# Reviewing minibinder mutations against a SUKH-3 immunity protein

The target is the SUKH-3 immunity protein from Thermomonospora echinospora.

Target sequence: MCSTRPKAVPLMPGRSPQDRERRVSLHGVDPCEEYLCELRSPLRTLGCPAELVRPEPGALVLRVSYPDRPLDSEDVVCAWTEGEWWFTWIGGHIIGPAEDLGGVAIAIYRTLRDGQVPS

Starting minibinder: MSIELDLGDGSPPFSPSPSPRVRVVLEADGRVRIRFRFPGLSRRQEREIVRALRALMEAIADFPEEDYPPFQRLVADRAIWLARKLRRRQ

All structures and effects described here come from computational predictions assessed at the binding interface, not from measurements.

## Step 1: A to M at position 52

With methionine at this site in the binder's first helix, computed binding goes down sharply. A52 has no stable contact with the target, yet the variant cannot be placed reliably, so the contacts offer no explanation. The starting design remains the template, the best design so far.

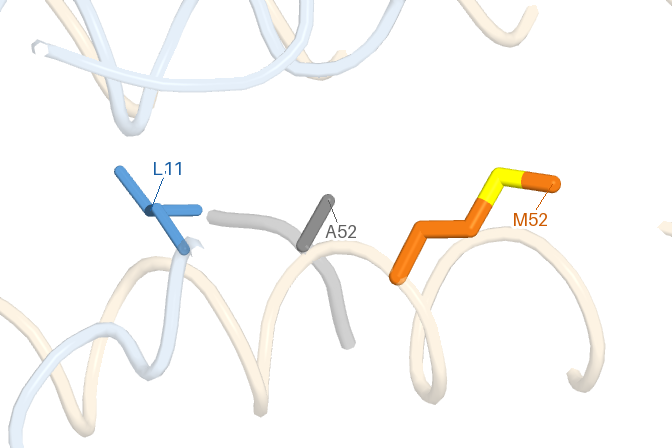
A to M at position 52 near target L11, with the old side chain gray, the new one orange and the target blue. Only one of the repeated predictions is pictured each time, with dashes for its possible hydrogen bonds; the text counts only contacts that most of the models share.

## Step 2: F to L at position 71

Leucine here, in the second helix, is predicted to improve binding. F71 rests against target L46 and Y109, while L71 keeps only the Y109 contact. A smaller hydrophobic group may settle more easily between the two. The mutation joins the template.

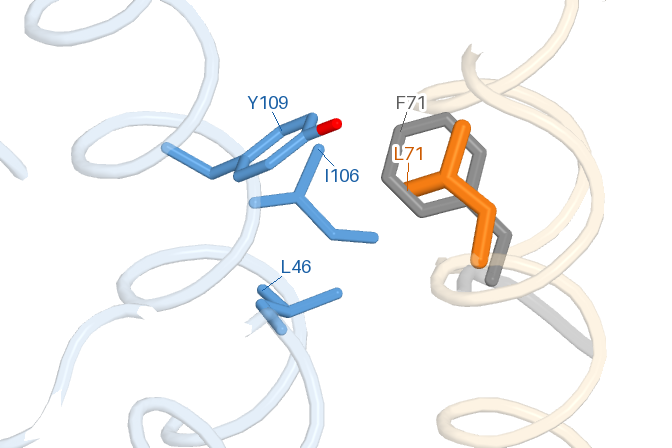
F to L at position 71, with target L46, I106 and Y109.

## Step 3: D to E at position 77

Glutamate at this second-helix site scores above the template and is kept. Both acids hydrogen-bond to target T45, but E77 also lies against it. The extra methylene plausibly adds packing without sacrificing the polar interaction.

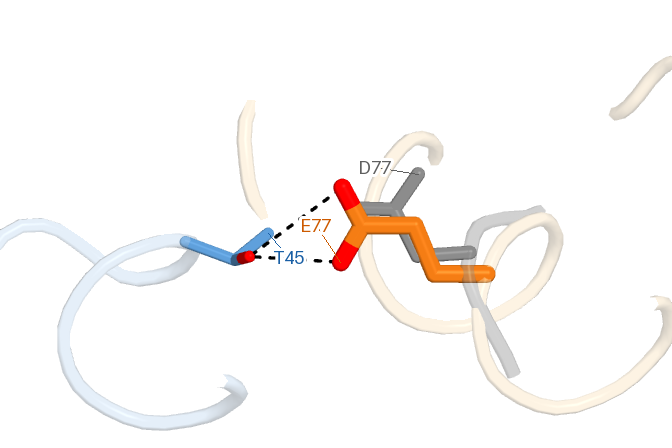
D to E at position 77, with target T45.

## Step 4: L to N at position 74

Asparagine in the middle of the second helix is predicted to impair binding severely. L74 sits among target P42, L46 and I106, whereas the variant has no dependable binding pose. An amide is probably costly to bury among these nonpolar groups. L74 stays.

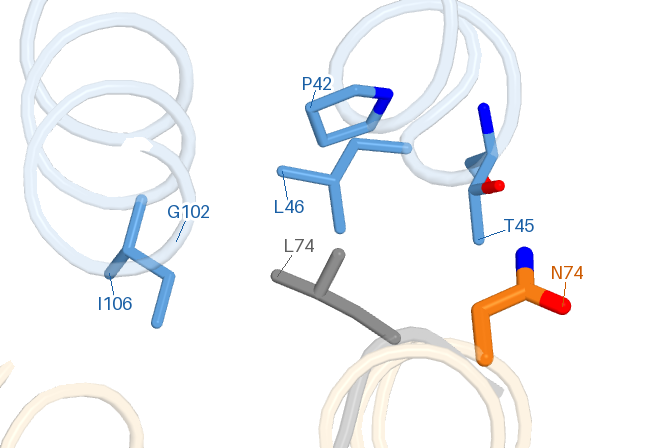
L to N at position 74, overlaid on the earlier pose, with target P42, T45, L46, G102 and I106.

## Step 5: D to K at position 62

With lysine in the loop between the helices, predicted binding is reduced. D62 forms a salt bridge with target R110, which the positively charged K62 cannot replace. Binder A59 also loses its contacts with target I106 and R110, although binder L71 gains one with I106. The lost charge pairing is a likely cause, and D62 is retained.

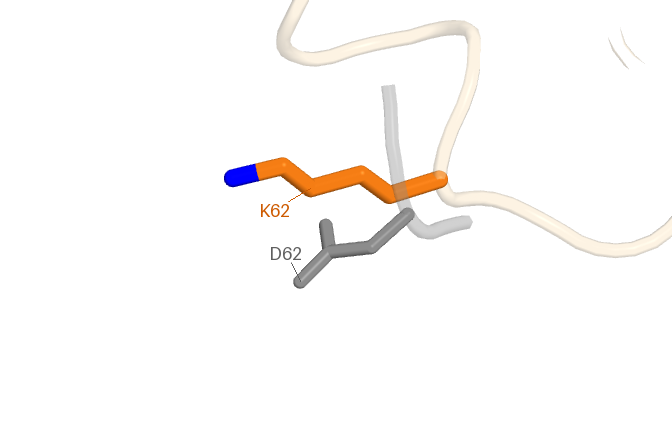
D to K at position 62, with the old binder overlaid on the new pose.

## Step 6: R to Q at position 78

Computed binding goes up with glutamine at this second-helix site. R78 touches target G102; Q78 does too, and adds a hydrogen bond to its backbone. Binder W81 also gains contact with target E38 and L101. A shorter, neutral side chain may let the helix seat better. Q78 is carried forward.

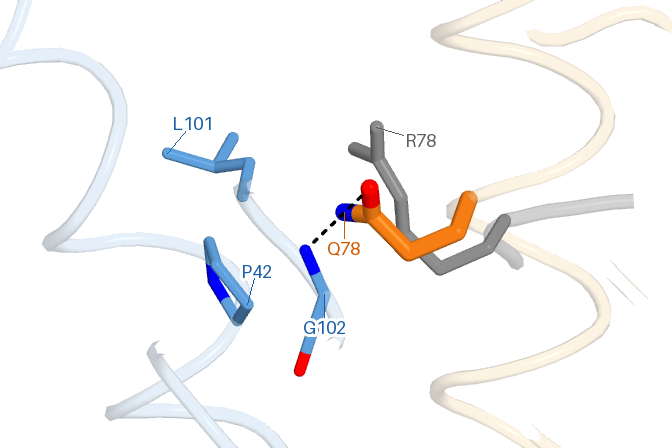
R to Q at position 78, with target P42, L101 and G102.

## Step 7: A to Y at position 59 and R to Y at position 89

This pair of tyrosines scores below the template and is dropped. In the first helix, Y59 keeps the alanine's contact with target I106 but loses its backbone hydrogen bond to target R110. At the end of the second helix, Y89 just grazes target M12, where R89 had no lasting contact. The binder shifts, bringing its F63 against target R113 and its L71 against I106. Neither mutation can be blamed individually.

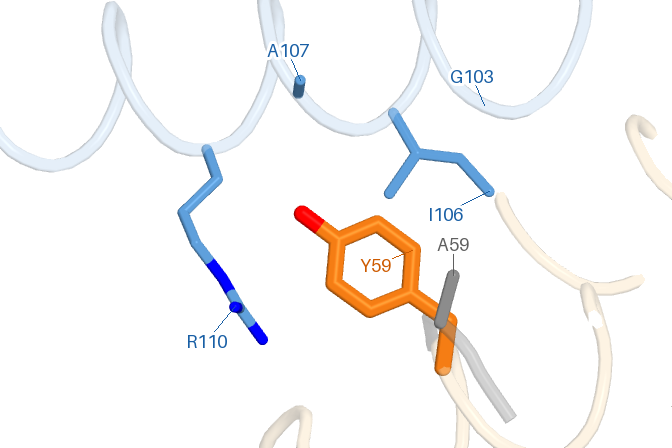
A to Y at position 59, with the old binder overlaid on the new pose and target G103, I106, A107 and R110.

## Step 8: I to V at position 60

Valine in the first helix is predicted to impair binding. Both residues contact target I106, but the pose moves, separating binder L71 from target L46 and binder R73 from target T45. The missing carbon may alter how the binder sits. The template keeps I60.

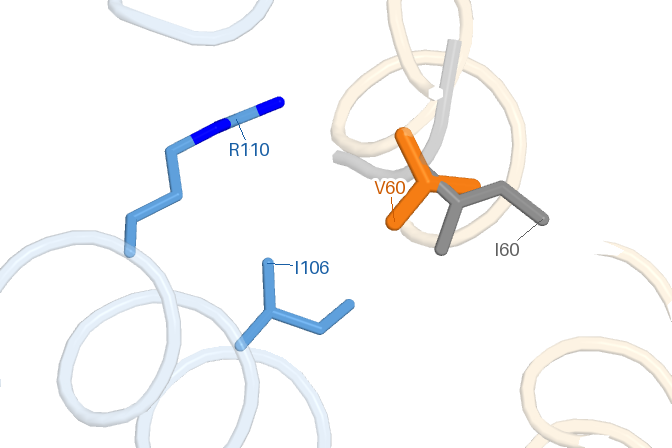
I to V at position 60, with the old binder overlaid on the new pose and target I106 and R110.

## Step 9: L to Y at position 56

With tyrosine at this first-helix site, predicted binding is essentially unchanged. L56 touches target G102; Y56 also reaches G103 and I106 and hydrogen-bonds to D100. Binder E66 gains a salt bridge with target R113 and binder L71 meets target Y109, while binder W81 leaves target E38. The added contacts bring no net benefit, so L56 stays.

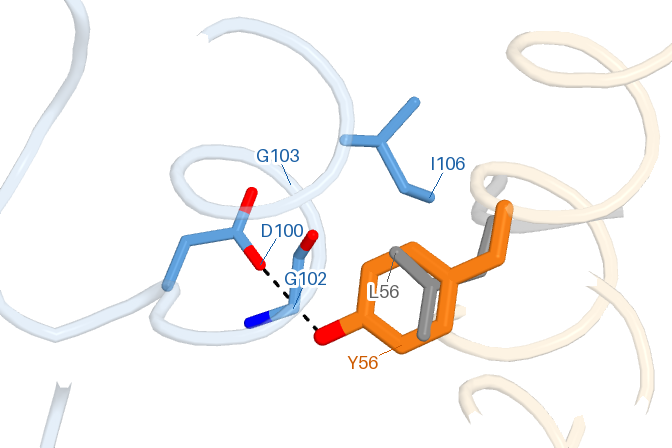
L to Y at position 56, with target D100, G102, G103 and I106.

## Step 10: F to G at position 63 and D to W at position 67

Together, these mutations score far below the template and are discarded. Loop residue F63 covers target I106, Y109 and R110, whereas glycine only brushes R110. D67, in the second helix, hydrogen-bonds to target Y109 and pairs with R113; tryptophan holds no contact. A new backbone hydrogen bond from binder I60 to R110 apparently cannot offset the combined losses.

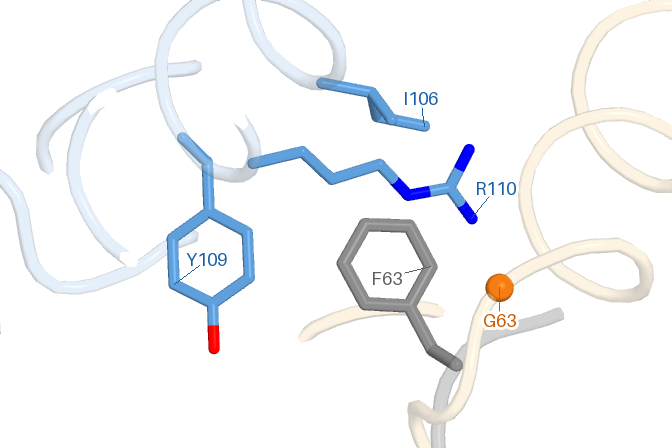
F to G at position 63, with target I106, Y109 and R110.

## Step 11: L to Y at position 71 and L to M at position 74

Computed binding goes down steeply with this pair, and both leucines stay. In the template, L71 contacts target L46, and L74 contacts P42, L46 and I106. The variant yields no trustworthy pose. Tyrosine may crowd position 71, consistent with leucine outscoring phenylalanine there, but the two effects are not separated.

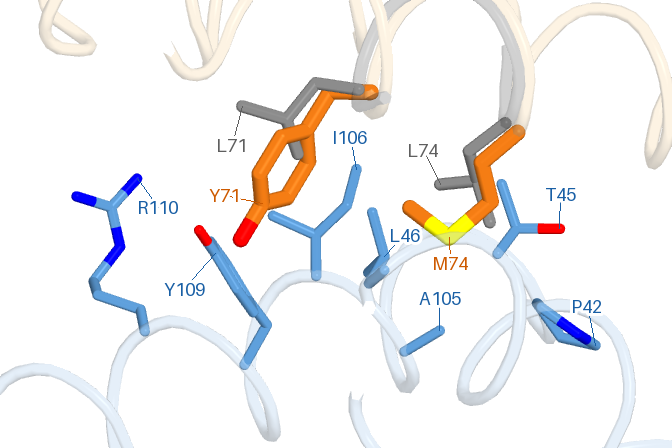
L to Y at position 71 and L to M at position 74, overlaid on the earlier pose, with target P42, T45, L46, A105, I106, Y109 and R110.

## Step 12: L to F at position 74

Phenylalanine scores far below the template and is not adopted. It retains the leucine's three contacts and adds target G102 and A105, while binder K85 gains a hydrogen bond to the backbone of target E99. However, binder L71 loses target L46. The rigid ring may fit poorly despite touching more residues.

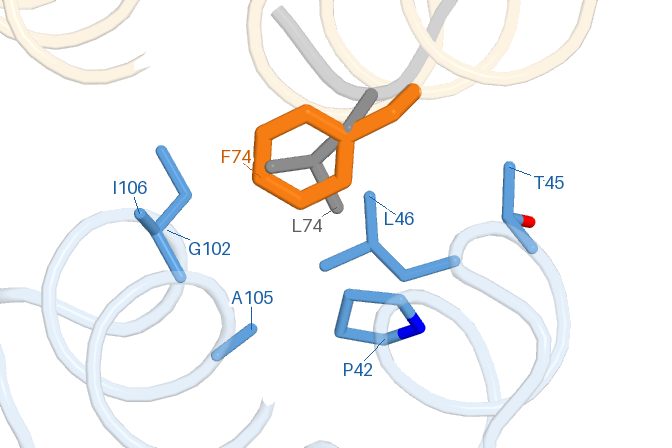
L to F at position 74, with target P42, T45, L46, G102, A105 and I106.

## Step 13: Q to H at position 78

Predicted binding is reduced with histidine, so Q78 remains. H78 preserves both the packing and the backbone hydrogen bond at target G102, and additionally touches L101. These contacts do not account for the decline.

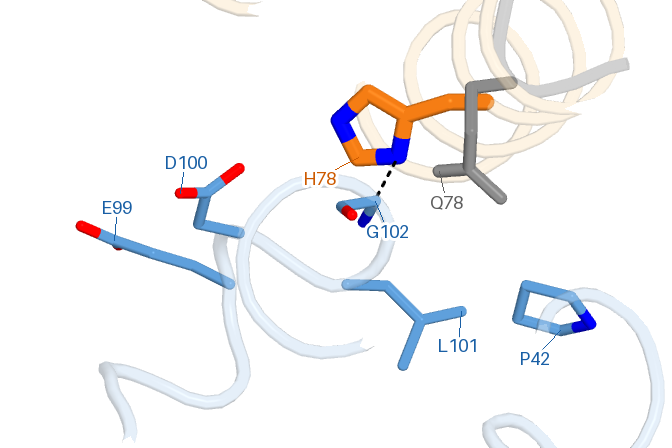
Q to H at position 78, with target P42, E99, D100, L101 and G102.

## Step 14: F to M at position 63 and D to N at position 67

These two mutations are predicted to impair binding greatly, and neither is kept. The variant's placement is too uncertain to assign contacts. It lacks both the ring that covers target I106, Y109 and R110 and the charge that pairs with R113; either loss could matter.

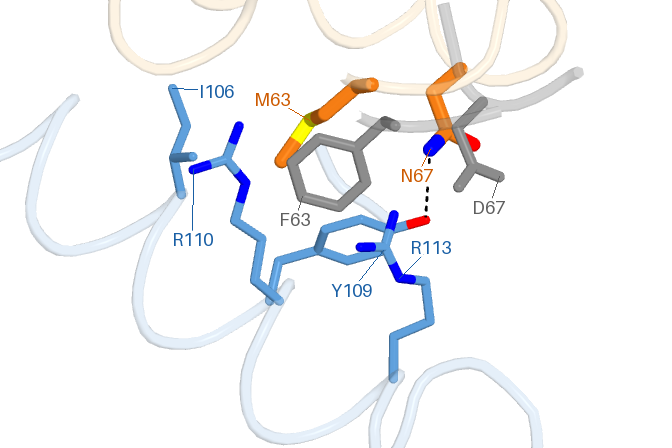
F to M at position 63 and D to N at position 67, with target I106, Y109, R110 and R113.

## Step 15: I to L at position 60

With leucine, computed binding goes down a long way, and I60 stays. The contact with target I106 persists, but binder L71 loses target L46, as it does with valine. This site appears sensitive to shape as well as size.

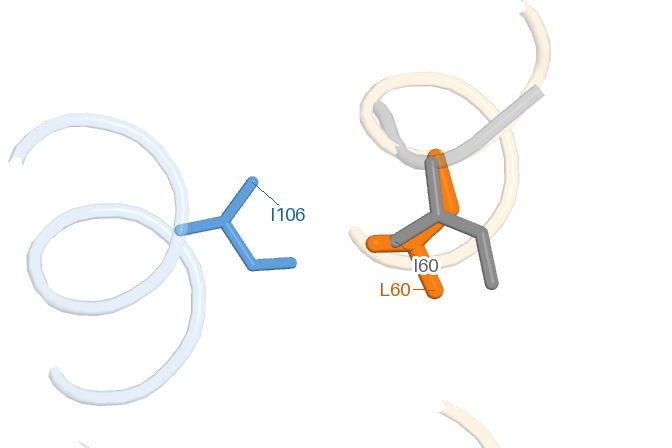
I to L at position 60, with target I106.

## Step 16: E to P at position 65

Proline scores about level with the template and is not taken up. Neither residue engages the target consistently. The site lies at the start of the second helix, where proline is often tolerated.

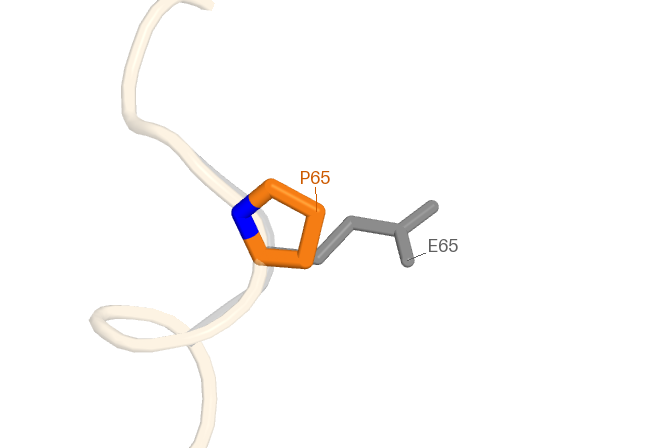
E to P at position 65, with no target residue close enough to show.

## Step 17: L to R at position 74

Predicted binding is heavily reduced with arginine, and no credible pose emerges. Placing a charge where leucine meets target P42, L46 and I106 is probably unfavorable, much like placing asparagine there. The template is unchanged.

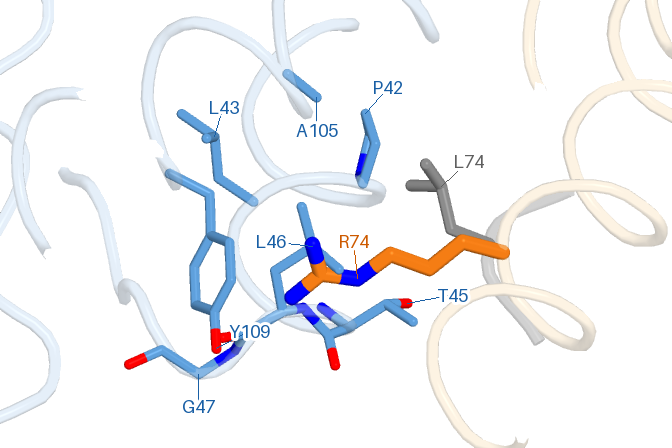
L to R at position 74, overlaid on the earlier pose, with target P42, L43, T45, L46, G47, A105 and Y109.

## Step 18: A to M at position 52 and L to M at position 74

With both methionines, predicted binding is improved, and the pair enters the template. M52, like alanine, makes no stable target contact. M74 keeps the leucine's partners and adds target T45 and G102, perhaps because its flexible chain follows the surface. Binder Q78 gains target P42 but loses its hydrogen bond to G102. Neither mutation earns sole credit, and both appear in earlier poorly scoring variants, so context seems to matter.

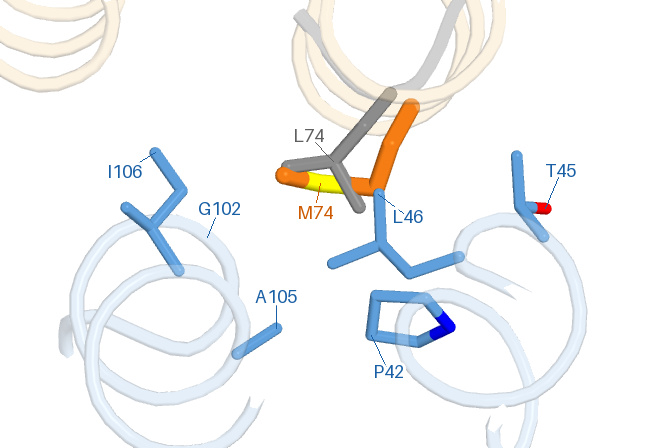
L to M at position 74, with target P42, T45, L46, G102, A105 and I106.

## Step 19: Q to R at position 78

Restoring arginine scores far below the template. Q78 lies against target P42 and G102, while the variant cannot be docked with confidence. This agrees with step 6 and suggests that a long, charged side chain suits the site poorly. Q78 stays.

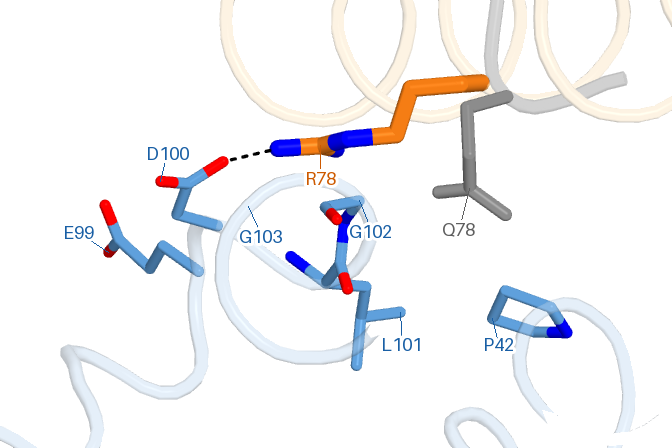
Q to R at position 78, with target P42, E99, D100, L101, G102 and G103.

## The final design

The best design is that of step 18, carrying M52, L71, M74, E77 and Q78. Its computed binding is far above that of the start, and its interface is predicted with confidence.

Final sequence: MSIELDLGDGSPPFSPSPSPRVRVVLEADGRVRIRFRFPGLSRRQEREIVRMLRALMEAIADFPEEDYPPLQRMVAEQAIWLARKLRRRQ

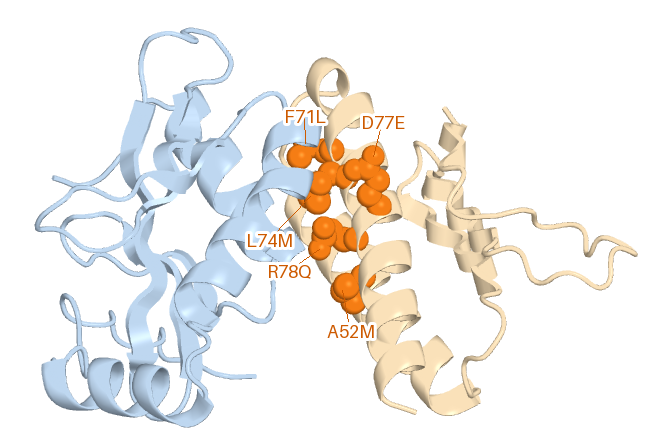
The final complex, with the target pale blue, the binder pale orange and the mutated side chains as orange spheres.

## What this target wants

The predictions favor a nonpolar center over target P42, L46, I106 and Y109. Binder position 74 does best with a flexible hydrophobic chain: leucine, or methionine in the company of M52. Position 71 favors leucine over phenylalanine, and position 60 favors isoleucine over valine or leucine. L56 and F63 extend this surface, and W81 covers target E38 and L101, though it is never varied.

Around that center, the models favor glutamate at 77 for target T45 and neutral glutamine at 78 beside G102. Aspartates at 62 and 67 suit target R110 and R113, although only the D67 salt bridge appears in the final model, and F63 and D67 are only tested together.

The predictions argue against asparagine, arginine or phenylalanine at 74, arginine or histidine at 78, lysine at 62, and replacing F63 and D67 together. Extra contacts alone do not reliably raise computed binding; side-chain shape and the fit of neighboring residues appear to matter more.